The target is a putative nucleic acid-binding Zn ribbon protein from Desulfobacterales.

Target sequence: MSRPRYRNEQFSHISDVLSALVGQLRRESHSDLSRIQQIWQSILDPVLAENSRPAALKNDVLLVHVASSTVTQQMRFLTPGVIEQINRVMGEGRIRRIHYKIGTVSSSADS

Starting binder, a nanobody numbered sequentially along its chain: DVQLQASGGGSVQAGGSLRLSCVASQNTSEFFSVGWYRQVPGSQRERVALIIDSSTLYAGSVEGRFTISRDNAKNSIYLQMNNLKPEDSAVYYCRAQYGGFYWGQGTQVTVSS

A model of the two together, with the target as the first chain:
């Protein structure tokens, strides 16, 4: 596997297409997270929304940061309904599971 | 700055209907979400109905009886409330999401048995 990288233009075009596709998929995933963050704020009670934040989306698993273990316990009872509501907006099957972790819940924290 | 004006509340007998209106200071197509909330004194404000994109979400207690709609040409959000029950009595607020959240002033709905 030691052939030069400059084999032909077809190989270069494939690499460019793959790079563009990867960039597109990353932008789409970031766009989905941003939309889910807004849905989260829209559907949850203000107290829960202020103490939780979707932080990452990996495939169909949503990582949500929560302010405390108390928030985790409250969210666990709500999770099936929250997934259903997110999926109603994003498309069925978009989110399968939510993973909760204590972490930063504000995009503009002052600490 | 988004301004919202809610109207259409009033008194009605159980089983009756009311239509609430909310006029926005800008085109409602620019909002991420629009919705109606209600509050009974001593309780938290609760979500009644919400539009996000082309999707609608309803509280279970009103599903099948209430219909939220949006007319972007009129900068208006509506809540058609049918088969009203005494439990629906509350102050109703419209809300728009445009970066942050903006609330209309409440309109009272009173349903007598």
């Amino acid at each position: 596997m030691s052939r030069p990288r400059y084999r032909n233009e077809q190989f270069s075009h494939i690499s460019d297409v793959l790079s563009a596709l990867v960039g597109q998929l990353r932008r789409e995933s970031h766009s989905d997270l941003s939309r889910i963050q807004q849905i989260w704020q829209s559907i949850l009670d203000p107290v829960l929304a202020e103490n939780s934040r979707p932080a990452a989306l990996k495939n169909d698993v949503l990582l949500v940061h929560v302010a405390s273990s108390t928030v985790t316990q409250q969210m666990r009872f709500l999770t099936p309904g929250v997934i259903e509501q997110i999926n109603r907006v994003m498309g069925e099957g978009r989110i399968r599971r939510i993973h909760y972790k204590i972490g930063t819940v504000s995009s503009s924290a002052d600490s | 700055d988004v301004q919202l004006q809610a109207s259409g509340g009033g008194s009605v007998q159980a089983g009756g209907s009311l239509r609430l209106s909310c006029v926005a200071s800008q085109n409602t197509s620019e909002f991420f979400s629009v919705g109606w909330y209600r509050q009974v004194p001593g309780s938290q404000r609760e979500r009644v109905a919400l539009i996000i994109d082309s999707s609608t979400l309803y509280a279970g207690s009103v599903e099948g009886r209430f219909t939220i709609s949006r007319d972007n040409a009129k900068n208006s959000i509506y809540l058609q409330m049918n088969n009203l029950k005494p439990e629906d009595s509350a102050v109703y607020y419209c809300r728009a999401q445009y970066g942050g959240f903006y609330w209309g002033q409440g309109t009272q709905v009173t349903v007598s048995s």

All structures here are predicted, and every binding outcome is computed from them rather than measured.

The first mutant is S33T, made with the starting binder as the template, the best design so far. S33, in CDR1, hydrogen-bonds to target S42. With this edit, affinity will probably decrease. T33 keeps the bond and also packs against S42, so the contacts do not explain the drop.

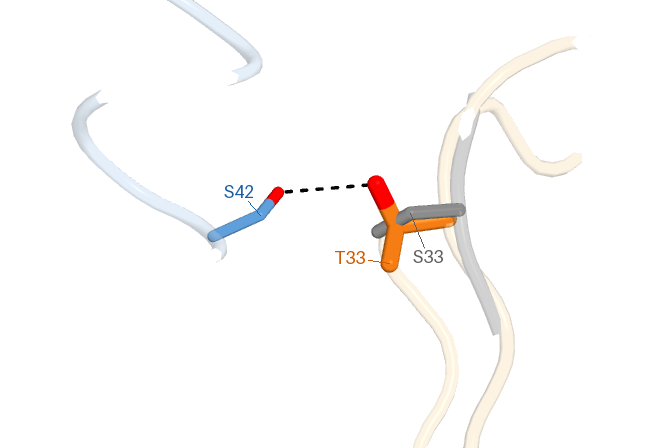
S33T beside target S42, with the old side chain in gray, the new one in orange and the target in blue. Only one of the repeated predictions is pictured each time, with dashes for its possible hydrogen bonds; the discussion ignores those that don't recur across predictions.

F32Y changes a CDR1 ring that lies against Q38 and I39 on a target helix. The predicted affinity flag reads down, by a wide margin. Y32 only grazes Q38 and loses I39, and a new salt bridge from binder E63 to target R88 does not compensate. The added hydroxyl may be hard to accommodate near the nonpolar I39.

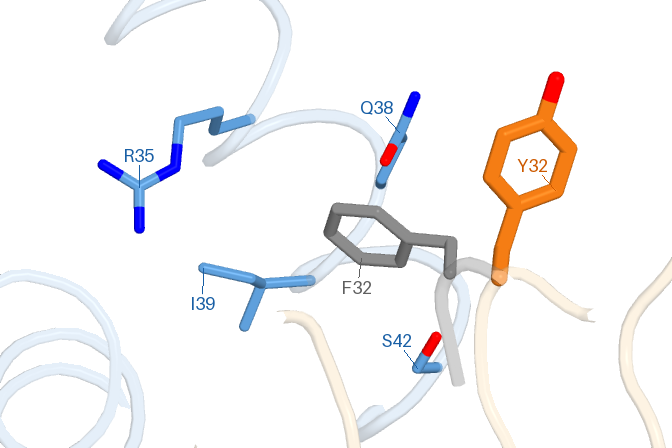
F32Y with target R35, Q38, I39 and S42.

F101N edits CDR3, where F101 rests on target Q41 and S42. The mutant's modelled affinity is far below the template's. N101 keeps only a faint contact with Q41. In this setting, the small amide probably cannot replace the surface that the ring covers.

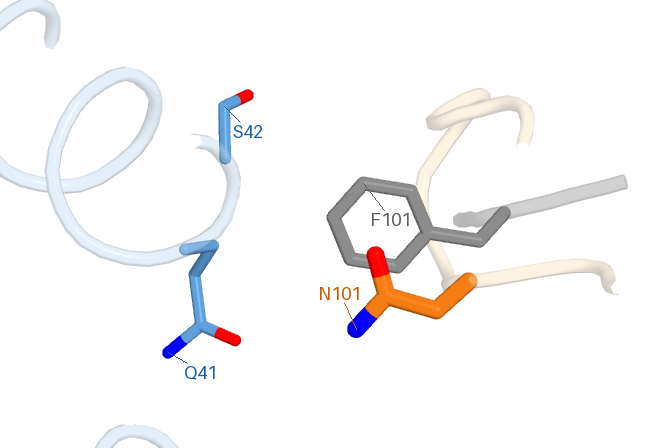
F101N with target Q41 and S42.

R95V replaces a CDR3 arginine that hydrogen-bonds to the backbone of target S42. The edit is expected to lower affinity sharply. The mutant has no reliable placement on the target. Valine is short and has no side-chain donor, so the lost reach to the target backbone is a plausible cause.

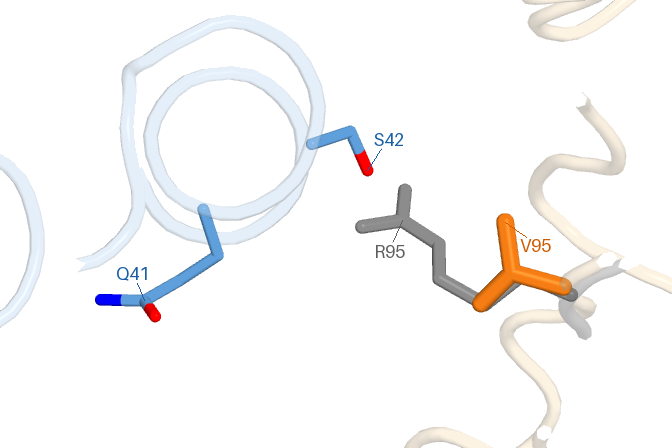
R95V with target Q41 and S42.

L57P alters a CDR2 leucine that packs against target Q85 and R88. Benchmarked against the template, it ranks much lower for predicted binding. No convincing complex emerges. Leucine can cover the aliphatic stems of these polar residues, whereas proline has less reach and may also distort the binder's backbone.

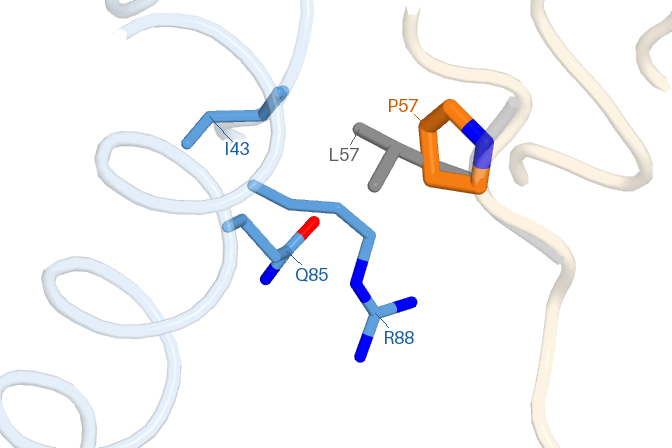
L57P laid onto the earlier design's pose, with target I43, Q85 and R88.

S55T is also in CDR2, where S55 hydrogen-bonds to the backbone of target R88 and touches V89. Applied to the template, it yields a binder predicted to be tighter. T55 retains both interactions and packs against R88 as well. The extra methyl probably adds nonpolar contact while the hydroxyl goes on bonding. S55T is carried into the template.

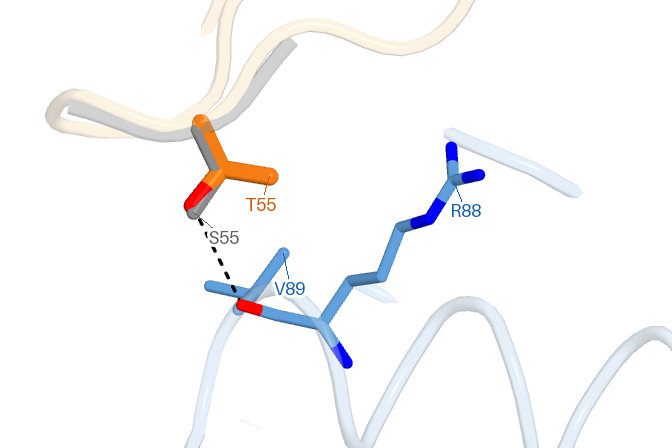
S55T with target R88 and V89.

The next mutant pairs D53S with L57P. In CDR2, D53 forms a salt bridge with target R35, and L57 lies on target Q85 and R88. With both edits, affinity will probably fall steeply. The binding position becomes uncertain. Serine gives up the charge pairing, but L57P alone has a similar effect on the earlier template, so the cost of D53S cannot be separated out.

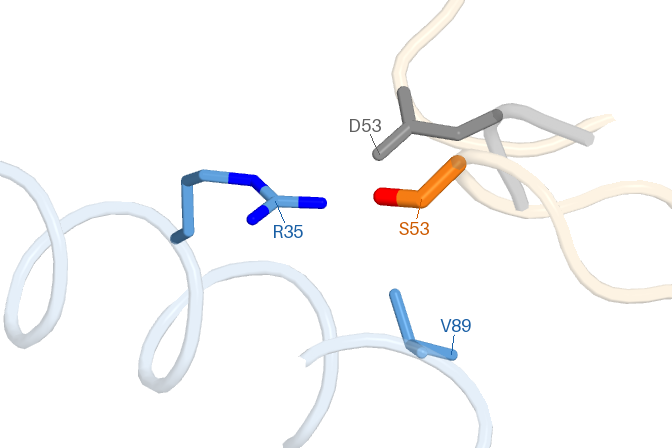
D53S laid onto the earlier design's pose, with target R35 and V89.

F32R returns to the ring that covers target Q38 and I39. Its computed affinity is flagged as far down. The mutant does not settle into a dependable pose. A flexible cation is probably a poor partner for I39, and target R35 nearby could repel it.

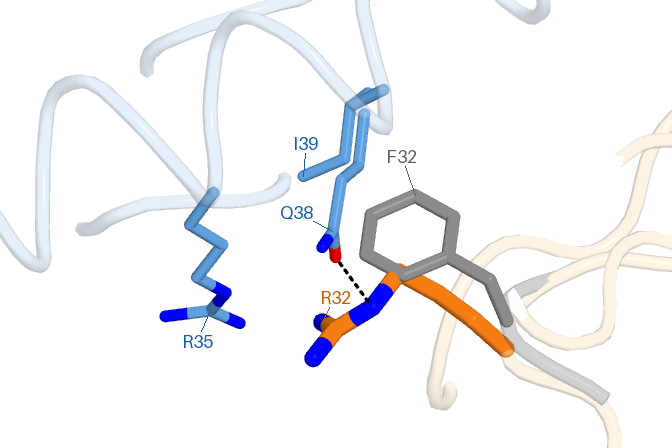
F32R with target R35, Q38 and I39.

Q97Y edits a CDR3 glutamine that, in the current template, hydrogen-bonds to the backbone of target Q38. Modelled affinity roughly matches the template's. Y97 instead packs against Q38 and Q41. Elsewhere, binder L50 gains contact with target I43, and binder T56 makes a backbone hydrogen bond with target R88. The gains seem only to balance the lost bond, and the template is unchanged.

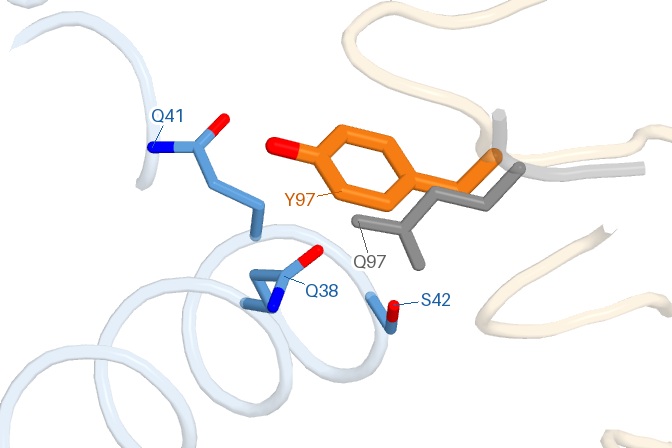
Q97Y with target Q38, Q41 and S42.

F101N is now tested with T55 present, where F101 still lies on target Q41 and S42. The edit is expected to lower affinity. N101 makes no consistent contact with the target. As before, the likely cause is that the ring's packing is lost with nothing to replace it.

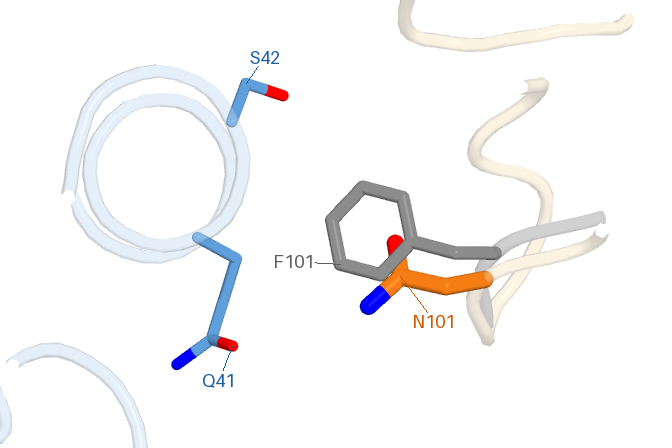
F101N in the T55 template, with target Q41 and S42.

L57Q and F101L come together, replacing the leucine on target Q85 and R88 and the ring on target Q41 and S42. Against the template, this mutant ranks far lower for predicted binding. Its placement is too uncertain to assign contacts. One edit makes a nonpolar side chain polar and the other removes an aromatic face, and this mutant alone cannot show which matters more.

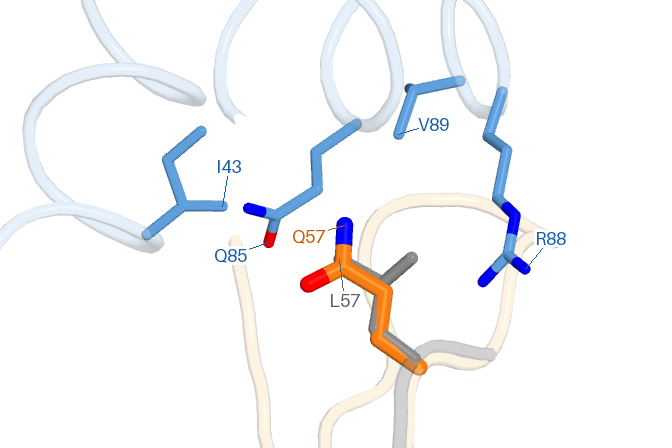
L57Q laid onto the earlier design's pose, with target I43, Q85, R88 and V89.

I52L swaps isomers in CDR2, where I52 packs against the hydrophobic target residues I39 and V89. It yields a binder predicted to be much looser. L52 touches the same residues, and binder Y37 gains a hydrogen bond to the backbone of target S42, so the contacts leave the result unexplained. The site may be sensitive to where the side chain branches.

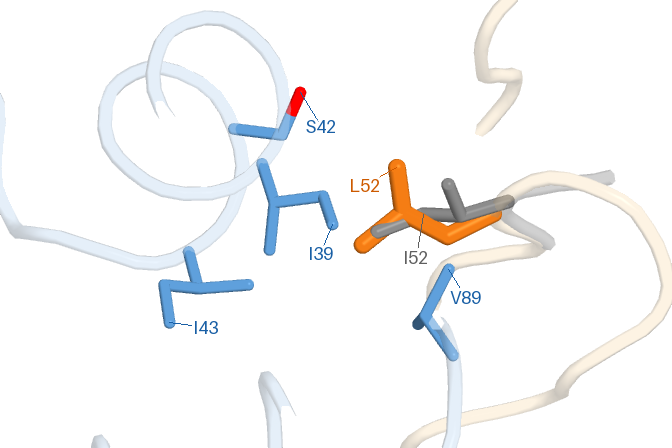
I52L with target I39, S42, I43 and V89.

F32N puts an amide in place of the ring on target Q38 and I39. With this edit, affinity will probably drop a long way. N32 scarcely reaches Q38 and has no contact with I39. Tyrosine, arginine and asparagine differ in size but are all more polar than phenylalanine, which suggests that this spot favors a wholly nonpolar side chain.

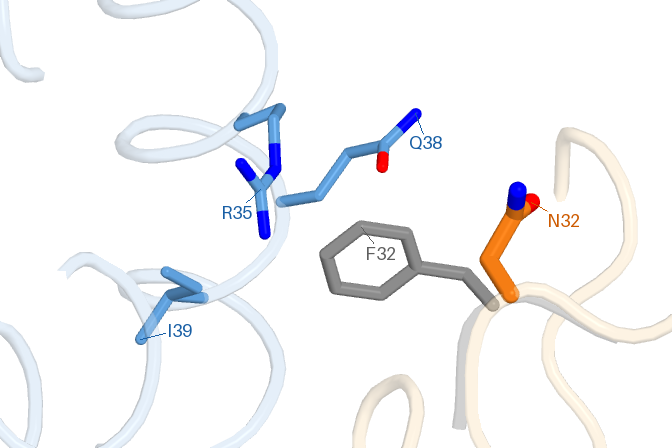
F32N with target R35, Q38 and I39.

L50V and F101S shorten CDR2's L50, which packs against target S42, and CDR3's F101, which lies on target Q41 and S42. The predicted affinity flag reads up. V50 only brushes S42, S101 has no lasting target contact, and binder T55 loses its hydrogen bond to the backbone of target R88.

The new contacts are in the framework. Binder Y37 hydrogen-bonds to the backbone of target S42 and packs against target P46, while binder Q44 meets target V47. The smaller side chains may let the framework settle closer, which would supply the compensation that F101N lacks. Neither edit is tested alone, so the credit belongs to the pair, and both enter the template.

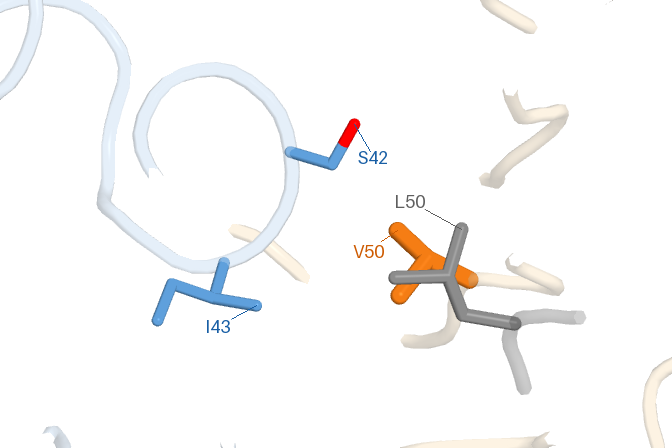
L50V with target S42 and I43.

Q97Y is tried on this template, where Q97 packs against target Q38 and hydrogen-bonds to its backbone and to target S42. Modelled affinity increases relative to the template. Y97 lies against Q38 and Q41, and binder R95 gains a hydrogen bond to the backbone of target Q41. The earlier Q97Y mutant is neutral, so the ring may be more useful once F101 no longer covers Q41. The edit is carried forward.

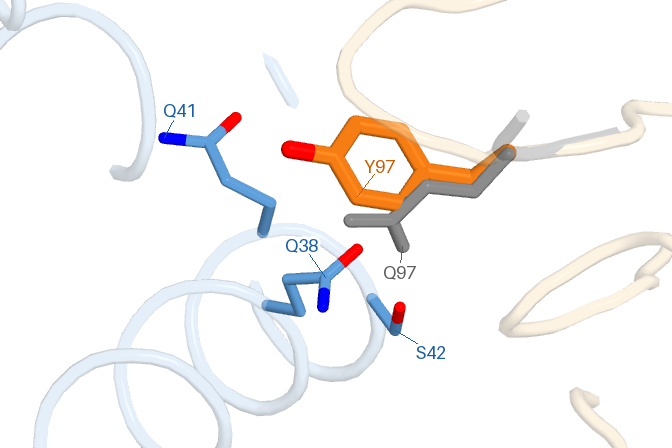
Q97Y in the template carrying V50 and S101, with target Q38, Q41 and S42.

L57Q, on its own, replaces the leucine packed against target Q85 and R88. It is expected to lower affinity greatly. The binder adopts a different pose, in which Q57 makes only glancing contact with target E50. Together with the proline mutants, this suggests that leucine's nonpolar bulk helps hold the binder in place.

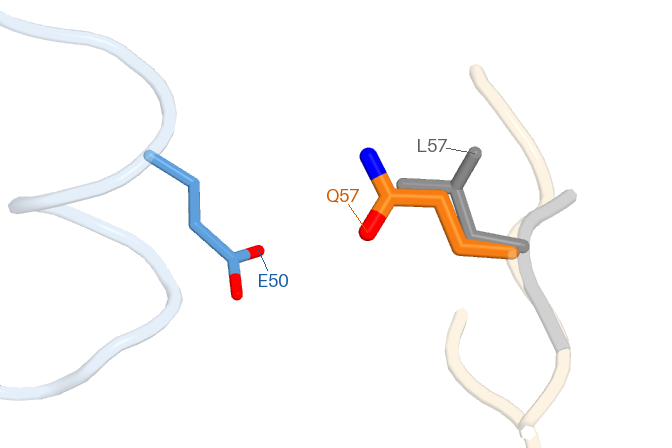
L57Q with target E50, the old binder laid onto the new pose.

The best design overall carries L50V, S55T, Q97Y and F101S. Its interface is modelled with confidence, and it is predicted to bind far better than the starting binder.

Final sequence: DVQLQASGGGSVQAGGSLRLSCVASQNTSEFFSVGWYRQVPGSQRERVAVIIDSTTLYAGSVEGRFTISRDNAKNSIYLQMNNLKPEDSAVYYCRAYYGGSYWGQGTQVTVSS

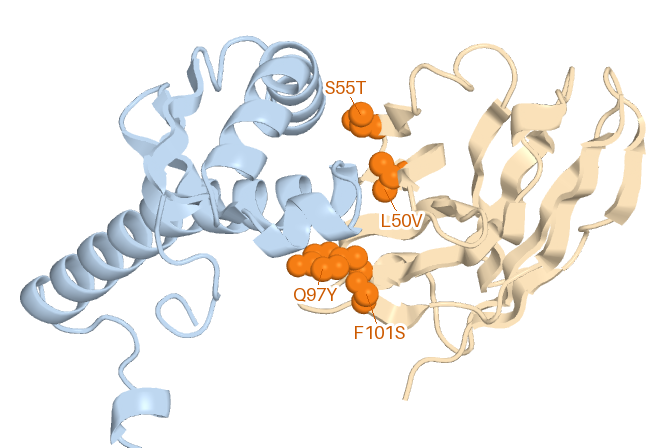
The whole final complex, with the target in pale blue, the binder in pale orange and the side chains that differ from the start as orange spheres.

The predictions favor a binder that covers the target's helical surface at Q38 to I43 and Q85 to V89 with closely fitted nonpolar side chains. On the binder, that means phenylalanine at 32 over target Q38 and I39, isoleucine at 52 against target I39 and V89, and leucine at 57 along target Q85 and R88. Threonine at 55 adds packing on target R88 and V89. Tyrosine at 97 suits target Q38 and Q41, with a gain seen only alongside the smaller V50 and S101.

Around this packing, the favored design keeps polar partners for the target: S33 for its S42 and the long donor R95 for its backbone at Q41. Binder D53 pairs with target R35, and the framework's Y37 and R47 bond to the target backbone at S42 and I43, though none of these is edited alone. Binder E46 remains near the like-charged target D45, an untested possible liability.

The predictions argue against polar replacements at binder position 32, proline or glutamine at 57, valine at 95, and asparagine at 101 with L50 still in place. Even the conservative I52L and S33T are disfavored despite keeping their contacts, so exact shape appears to matter as much as chemical class.